The target is an OmpA-like domain-containing protein from Arenibacter.

Target sequence: MPKQAKKQSTSMKKSITTILVFIMTLISVQAQSKKDLIRELDELKLKLRTTETALSESRQLERTATAKMGSYETQVSELRETNATLLKNLNSFTEASNRRSDHINSTLESLQEKEAQLRVINDALARHDSIALSVFTQFKQTLGADPKITVSEGAVTVVMDNNYLFGNNSKNLNVQDKAQAIIAKIGAILKNNPELEIEVVSNSNLVASEDGKVNNWQIGTQQAATIANLFENNYEIEPKRIRATGKSELGLYSIETATEIRVQPKFYDFFKLVKENMK

Starting binder sequence: RKEIIELLEEEIEELEEELEELQEELEEMMENPDDDDDDAILEIAKIKLKITRTIWMIKILKYMLERA

Computed backbone of the complex, before any changes:
Amino acid sequence: MPKQAKKQSTSMKKSITTILVFIMTLISVQAQSKKDLIRELDELKLKLRTTETALSESRQLERTATAKMGSYETQVSELRETNATLLKNLNSFTEASNRRSDHINSTLESLQEKEAQLRVINDALARHDSIALSVFTQFKQTLGADPKITVSEGAVTVVMDNNYLFGNNSKNLNVQDKAQAIIAKIGAILKNNPELEIEVVSNSNLVASEDGKVNNWQIGTQQAATIANLFENNYEIEPKRIRATGKSELGLYSIETATEIRVQPKFYDFFKLVKENMK
Amino acid sequence: RKEIIELLEEEIEELEEELEELQEELEEMMENPDDDDDDAILEIAKIKLKITRTIWMIKILKYMLERA
């Protein structure tokens, strides 16, 4: 009667099944634990890659910012140099502008001085003209119709033929009585007007004499001197106010002989005034 | 100084033009002489005096120009 074979077979199957289940469970637990560790390693690797990428990007941004800072530092340095150059140029321009302004003011003052000098000279010329016109009017009113009264080179000029003055002898030095009256009237005007000067100008046109001893320069000078001597000695005119000028022939083949009595204000005082104002 | 020279040269030129006008006026008056007209004789004398004054002023300005 086999009671032991059935019991032992069932017990052995139950133990083998329990061991197989336990081994399968241990294998599954180990496989799941390995799976979890691999997953954690993969997550850490991903996190490391993500962190390394972020660090690389941050370092790139830092390098870009540093390069921009270097560029800005260069721009600031260049702007500072440009500003310094502009300030130097502005200062140089200001100094040049001030020198130009000072030069303009100096030129204006010099111009005003020249204008003032020219006004003094012009006023002196106007006074000379006024005096000359007064003398012309006086001579025109008092000397009669026989002498020609004109203006020549700023002087009031009384012209008389040498025949009228000296008669028909071209060598004569004796003044005719009718001409003496005119000289007396001129002398009176000169005495009453001490600022006036006279020049007596006479010419001679004698043709060469046989002996050649007579020259027209000498005759003209002697005739002028005779009239000048009348003004000094007979009419009390100061010798410093009187000049006598002899001329020869006035032109090629001229036959005219005349004596001119030229009257004008003191030329020396006018000339002195001009020289003083022409520095 | 250069500006003064230019002003003197301009003034001289202006006076030389005036002198020419005065000389033309004198020539016109001398073409139709009225020796009996005292006013005409006086005007001729006035113009001759102005001519002489203008000549003197030109000489003075030219002397100043030489010294500038």
């Amino acid at each position: 009667m086999p009671k032991q074979a059935k019991k032992q077979s069932t017990s052995m199957k139950k133990s083998i099944t329990t061991i197989l289940v336990f081994i399968m469970t241990l294998i599954s637990v180990q496989a799941q634990s390995k799976k979890d560790l691999i997953r954690e390693l993969d997550e850490l690797k991903l996190k490391l890659r993500t962190t390394e990428t972020a660090l690389s990007e941050s370092r790139q941004l830092e390098r870009t910012a540093t390069a921009k800072m270097g560029s800005y530092e260069t721009q600031v340095s260049e702007l500072r140099e440009t500003n310094a150059t502009l300030l130097k140029n502005l200062n140089s321009f200001t100094e040049a502008s001030n020198r130009r302004s000072d030069h303009i003011n100096s030129t204006l003052e010099s111009l005003q001085e020249k204008e003032a000098q020219l006004r003094v000279i012009n006023d002196a010329l106007a006074r000379h003209d006024s005096i000359a016109l007064s003398v012309f009017t006086q001579f025109k009113q008092t000397l009669g119709a026989d002498p020609k009264i004109t203006v020549s080179e700023g002087a009031v000029t009384v012209v008389m033929d040498n025949n009228y003055l000296f008669g028909n002898n071209s060598k004569n030095l004796n003044v005719q009585d009718k001409a003496q009256a005119i000289i007396a009237k001129i002398g009176a005007i000169l005495k009453n007007n001490p600022e006036l000067e006279i020049e007596v100008v006479s010419n001679s046109n004698l043709v060469a004499s046989e002996d050649g001893k007579v020259n027209n320069w000498q005759i003209g000078t002697q005739q002028a001197a005779t009239i000048a001597n009348l003004f000094e000695n007979n009419y009390e005119i100061e010798p410093k106010r009187i000049r006598a000028t002899g001329k020869s022939e006035l032109g090629l083949y001229s036959i005219e002989t005349a004596t001119e009595i030229r009257v004008q204000p003191k030329f020396y005082d006018f000339f002195k005034l001009v020289k003083e104002n022409m520095k | 100084r250069k500006e003064i020279i230019e002003l003197l040269e301009e003034e001289i030129e202006e006076l030389e033009e005036e002198l020419e006008e005065l000389q033309e006026e004198l020539e016109e008056m001398m073409e139709n002489p009225d020796d009996d007209d005292d006013d005409a004789i006086l005007e001729i004398a006035k113009i001759k005096l102005k001519i002489t004054r203008t000549i003197w002023m030109i000489k003075i300005l030219k002397y100043m120009l030489e010294r500038a």

All structures and effects on binding described here are a computational model's estimates, not measurements.

## Mutant 1: L42F and K48I

The predicted affinity of the L42F/K48I mutant comes out far behind that of its parent, the starting design. In the parent, binder L42 rests against target F136, while binder K48 hydrogen-bonds to target T150 and touches V151. Isoleucine cannot make that side-chain bond, and phenylalanine may crowd F136, but the mutant has no reliable modelled pose in which to check either idea. Both substitutions are dropped.

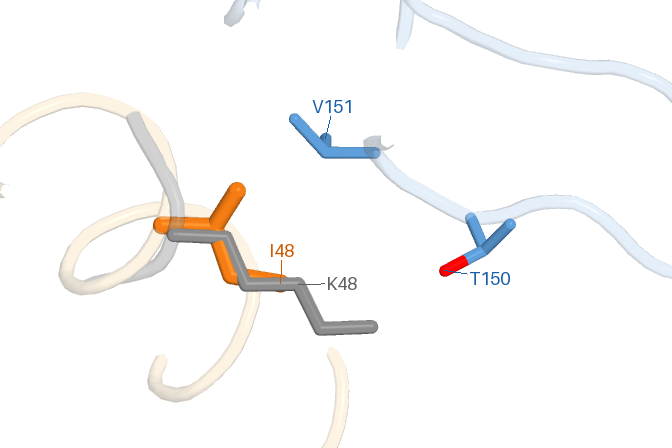
K48I laid onto the parent's pose near target T150 and V151, with the old side chain gray, the new one orange and target residues blue. These views use one predicted model apiece and draw its polar contacts as dashes; the description keeps to bonds found in a majority of the models.

## Mutant 2: L61T and Y63L

With L61T and Y63L, modelled engagement with the target likely intensifies. The smaller threonine only grazes target L118, while L63 keeps the tyrosine's contact with target M278. Binder W56, M57 and M64 gain contacts with target L125, I121 and Q117, respectively. Trimming bulk may let the binder's second helix settle closer, though neither substitution can be credited alone. This mutant becomes the parent.

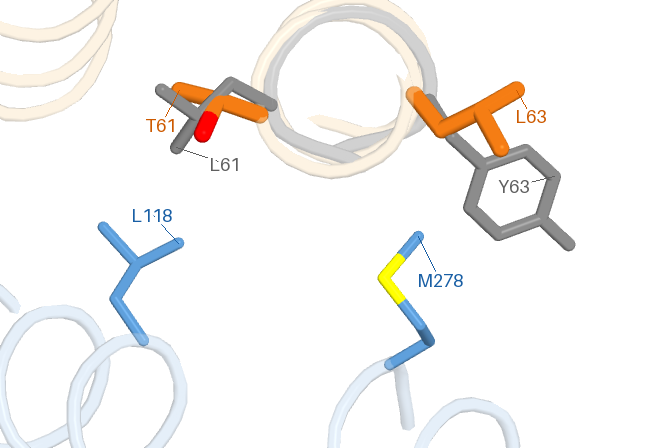
Y63L and L61T with target L118 and M278.

## Mutant 3: M64L and R67Q

The predicted effect of M64L and R67Q is reduced engagement relative to the parent. Binder position 64 keeps target L118 and M278 but trades Q117 for K114, and Q67 preserves the arginine's hydrogen bond to the M278 backbone. Binder M57 loses target I121, and contacts along the first helix shift. Branched leucine may fit less easily than flexible methionine. The parent stays.

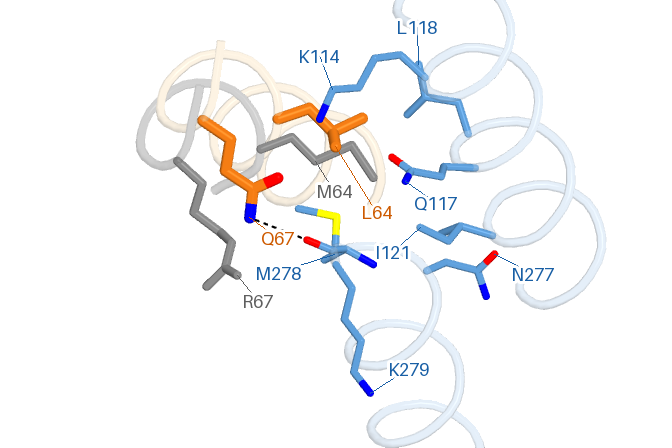
M64L and R67Q among target residues including K114, Q117, L118 and M278.

## Mutant 4: I60M and L63H

Together, I60M and L63H are predicted to reduce affinity sharply. Binder I60 sits among target I121, F270 and V274, and methionine loses F270. H63 still touches target M278, but binder R67 loses its hydrogen bond to that residue's backbone. A polar histidine may suit this greasy spot poorly, although its effect cannot be separated from that of M60. Neither is kept.

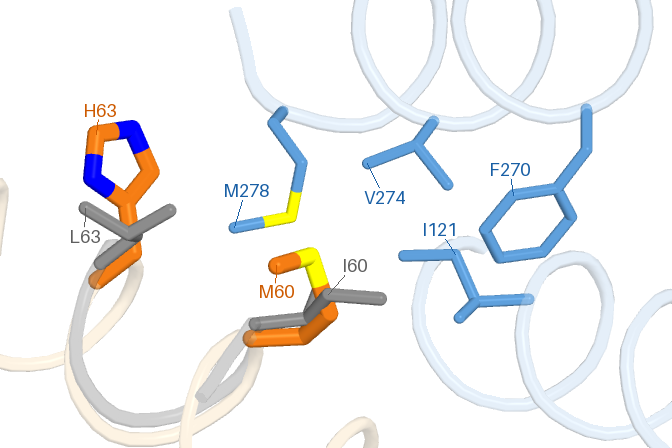
I60M and L63H with target I121, F270, V274 and M278.

## Mutant 5: I4T and M57Y

The computed affinity of the I4T/M57Y mutant, set against the parent, comes out behind. On the binder's first helix, position 4 keeps target L111 but loses S110. On the second, M57 lies across target I121, N122 and L125, whereas tyrosine meets L118 and N122. Binder W56 also loses target F267. The rigid ring may follow this surface less well than methionine does. Both substitutions are discarded.

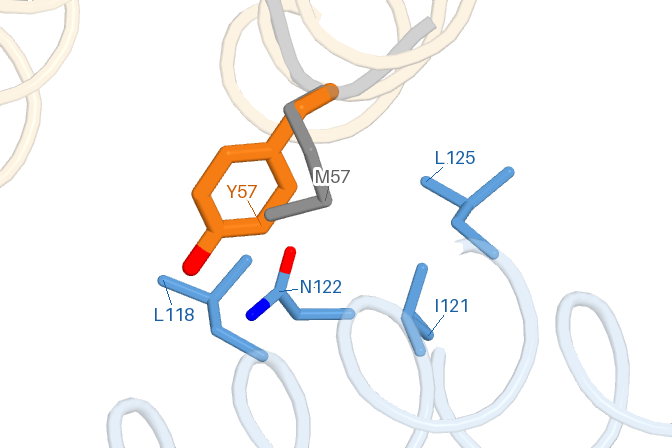
M57Y with target L118, I121, N122 and L125.

## Mutant 6: L42V and R53F

With L42V and R53F, predicted engagement likely fades a great deal. Shortening binder L42 leaves only glancing contact with target L133 and F136. Binder F53 still lies against target L125 and D129, but the arginine's salt bridge to D129 is gone. Leaving a carboxylate beside a nonpolar ring is plausibly costly, and looser packing at 42 may add to the cost. The parent is unchanged.

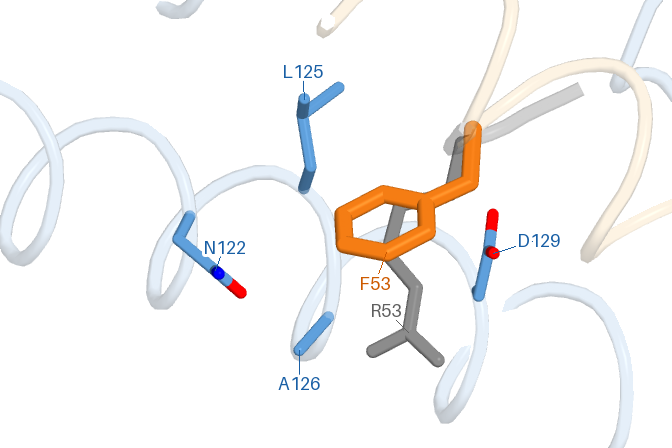
R53F with target N122, L125, A126 and D129.

## Mutant 7: I4V and A68Q

The modelled effect of I4V and A68Q is improved engagement. Binder V4 retains target S110 and L111 and adds K114. At the binder's C-terminus, where alanine has no steady partner, Q68 just brushes the same lysine. Valine is shaped like the threonine tried earlier but is nonpolar, which may suit this patch, although the gain could come from either substitution. Both pass into the new parent.

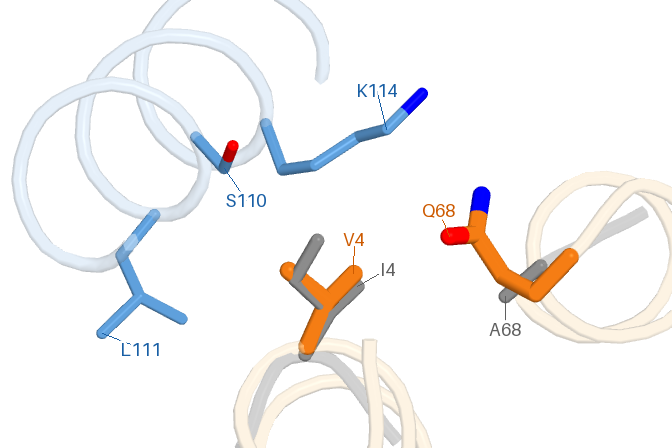
I4V and A68Q with target S110, L111 and K114.

## Mutant 8: A45L and R53G

Compared with the parent, A45L and R53G are predicted to reduce affinity greatly. Binder A45 sits against target F136, where leucine may not have room. Glycine at 53 removes the salt bridge to target D129 and tends to destabilize helices. The mutant cannot be placed on the target with confidence, so both explanations are inferences from the parent, which is retained.

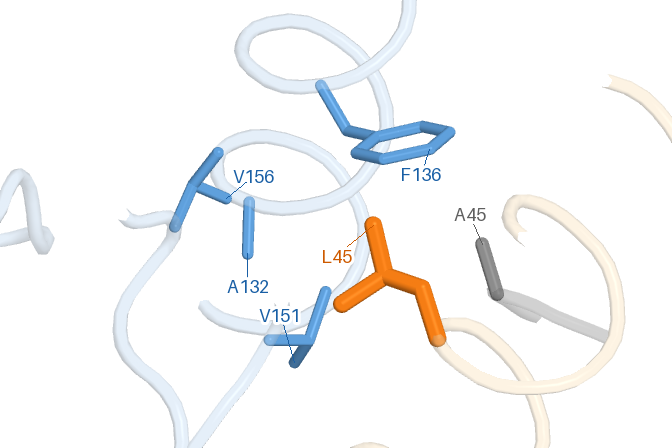
A45L with target A132, F136, V151 and V156.

## Mutant 9: T52N

The predicted affinity of the T52N mutant comes out ahead of the parent's. Both threonine and asparagine lie against the target loop at E153 and G154, and the neighbouring binder R53 gains a contact with target A126. As the only substitution, T52N earns the credit. Its amide may suit the polar loop, though no new hydrogen bond is seen. It is carried forward.

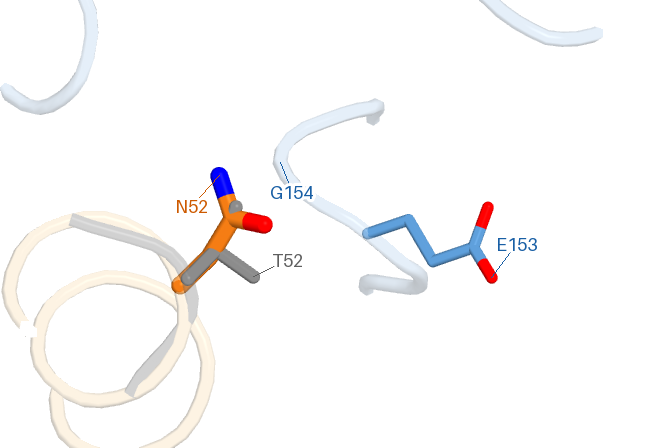
T52N with target E153 and G154.

## Mutant 10: R1S and M29L

With R1S and M29L, computed engagement likely strengthens. Neither the binder's N-terminal residue nor position 29 in its first helix holds a steady contact with the target, before or after. The contacts therefore do not explain the gain. This mutant becomes the parent.

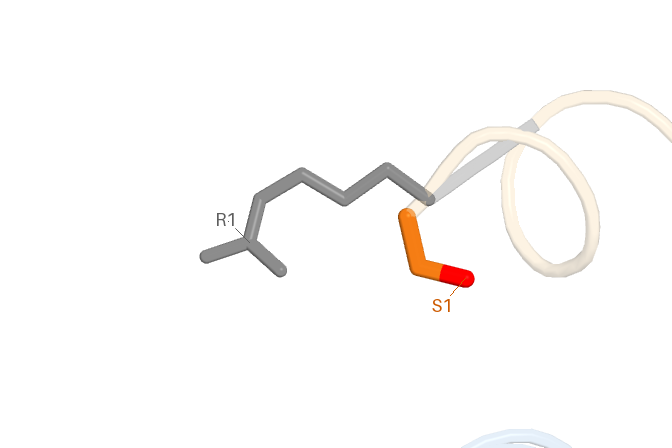
R1S, with no target residue near enough to be drawn.

## Mutant 11: E27A and R67N

The expected effect of E27A and R67N is engagement comparable to the parent's. Binder position 27 has no lasting target contact in either form. R67 leans on target M278 and hydrogen-bonds to its backbone, while the shorter asparagine scarcely reaches it. This suggests that the bond is dispensable, unless E27A compensates for it. The parent stays.

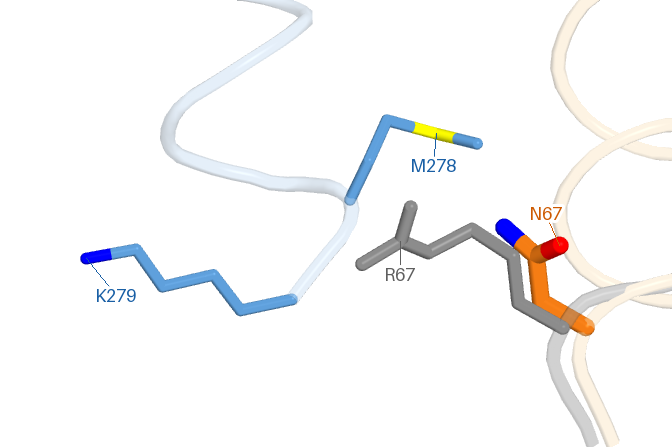
R67N with target M278 and K279.

## Mutant 12: L42I and I60V

L42I and I60V are predicted to roughly preserve affinity. Binder I42 only skims target L133, F136 and T137, and binder V60 keeps target I121 and V274 while exchanging F270 for M278. New contacts from binder I41 to target K140 and binder M57 to target L118 may offset the losses. This tolerance hints that looser packing at 42 and loss of F270 do not by themselves explain mutants 6 and 4, respectively. Neither substitution is adopted.

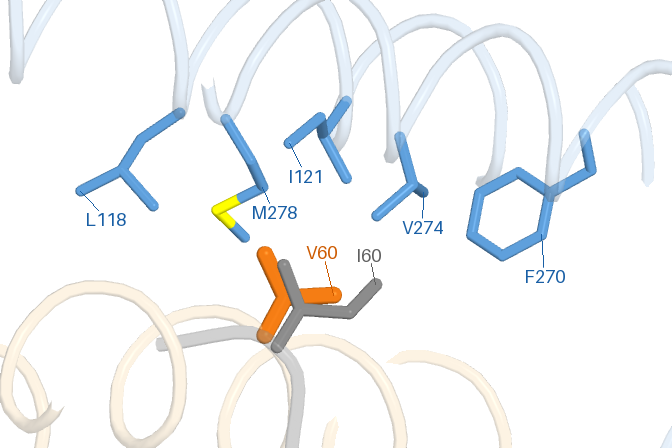
I60V with target L118, I121, F270, V274 and M278.

## Mutant 13: L8N and R53Q

The modelled affinity of the L8N/R53Q mutant comes out far behind the parent's. Binder position 8 gives up a faint contact with target L118. Binder Q53 keeps target L125 and hydrogen-bonds to N122, but loses A126 and the D129 salt bridge. A neutral hydrogen bond seems a poor replacement for the charge pair, although binder E3, V4 and M57 also lose contacts and L8N may share the blame. Both substitutions are dropped.

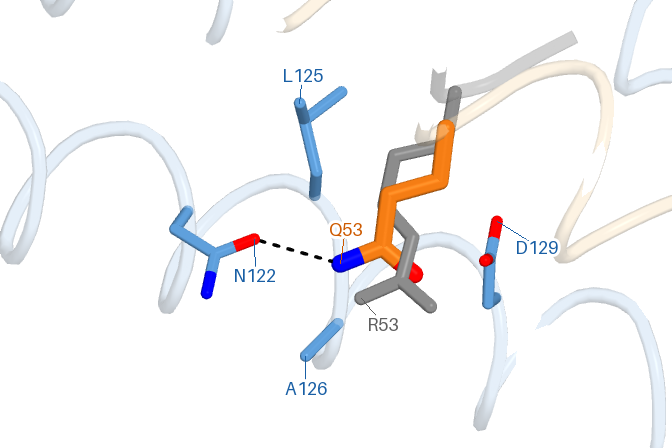
R53Q with target N122, L125, A126 and D129.

## Mutant 14: L8Q and L63M

With L8Q and L63M, predicted engagement likely fades. Binder position 8 moves its light touch from target L118 to K114, while M63 keeps target M278. Binder E3 gains a hydrogen bond to target H103 but leaves T107 and L111, and binder V4 loses target S110. Similar losses accompany L8N, suggesting that leucine at 8 helps position the first helix. The parent stands.

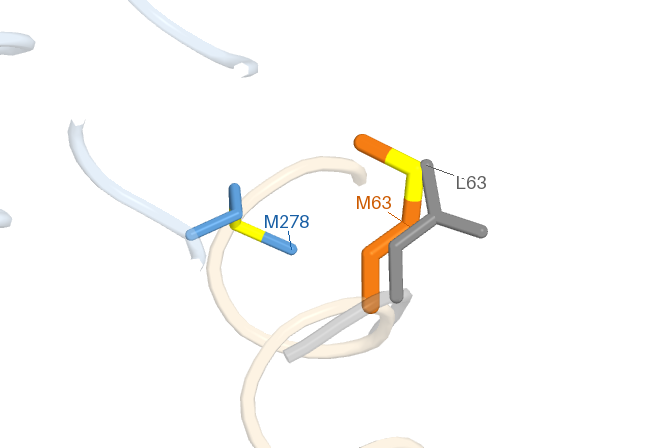
L63M with target M278.

## What the target wants

The best design is mutant 10, which carries R1S, I4V, M29L, T52N, L61T, Y63L and A68Q. It is predicted to bind far better than the starting design, with a confidently modelled interface.

Final binder sequence: SKEVIELLEEEIEELEEELEELQEELEELMENPDDDDDDAILEIAKIKLKINRTIWMIKITKLMLERQ

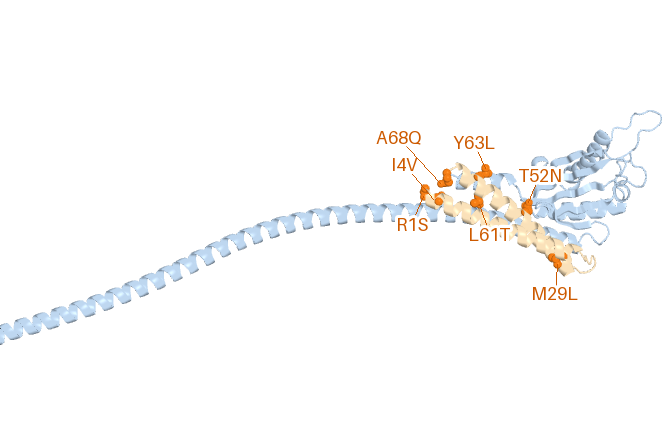
The final complex, with the target pale blue, the binder pale orange and side chains that differ from the start as orange spheres.

The predictions favor a largely hydrophobic face on the binder's second helix. Binder I41, L42 and a small A45 gather around target F136, and binder L49 meets target L133 and V151. Farther along, binder W56, M57, I60 and M64 cover the target surface formed by L118, I121, L125, F267, V274 and M278. Among these sit the binder's polar residues: K48 bonding to target T150, N52 beside the target loop, and a positively charged R53 paired with target D129. The predictions also favor modest side chains at binder 61 and 63, threonine and leucine, and nonpolar ones at 4 and 8.

The clearest thing to avoid is replacing binder R53, since every mutant lacking it is predicted to fare far worse. Added bulk at 45, loss of lysine at 48, a ring at 42 or 57, histidine at 63 and polar residues at 4 or 8 also look unfavorable, though each is seen only alongside another substitution.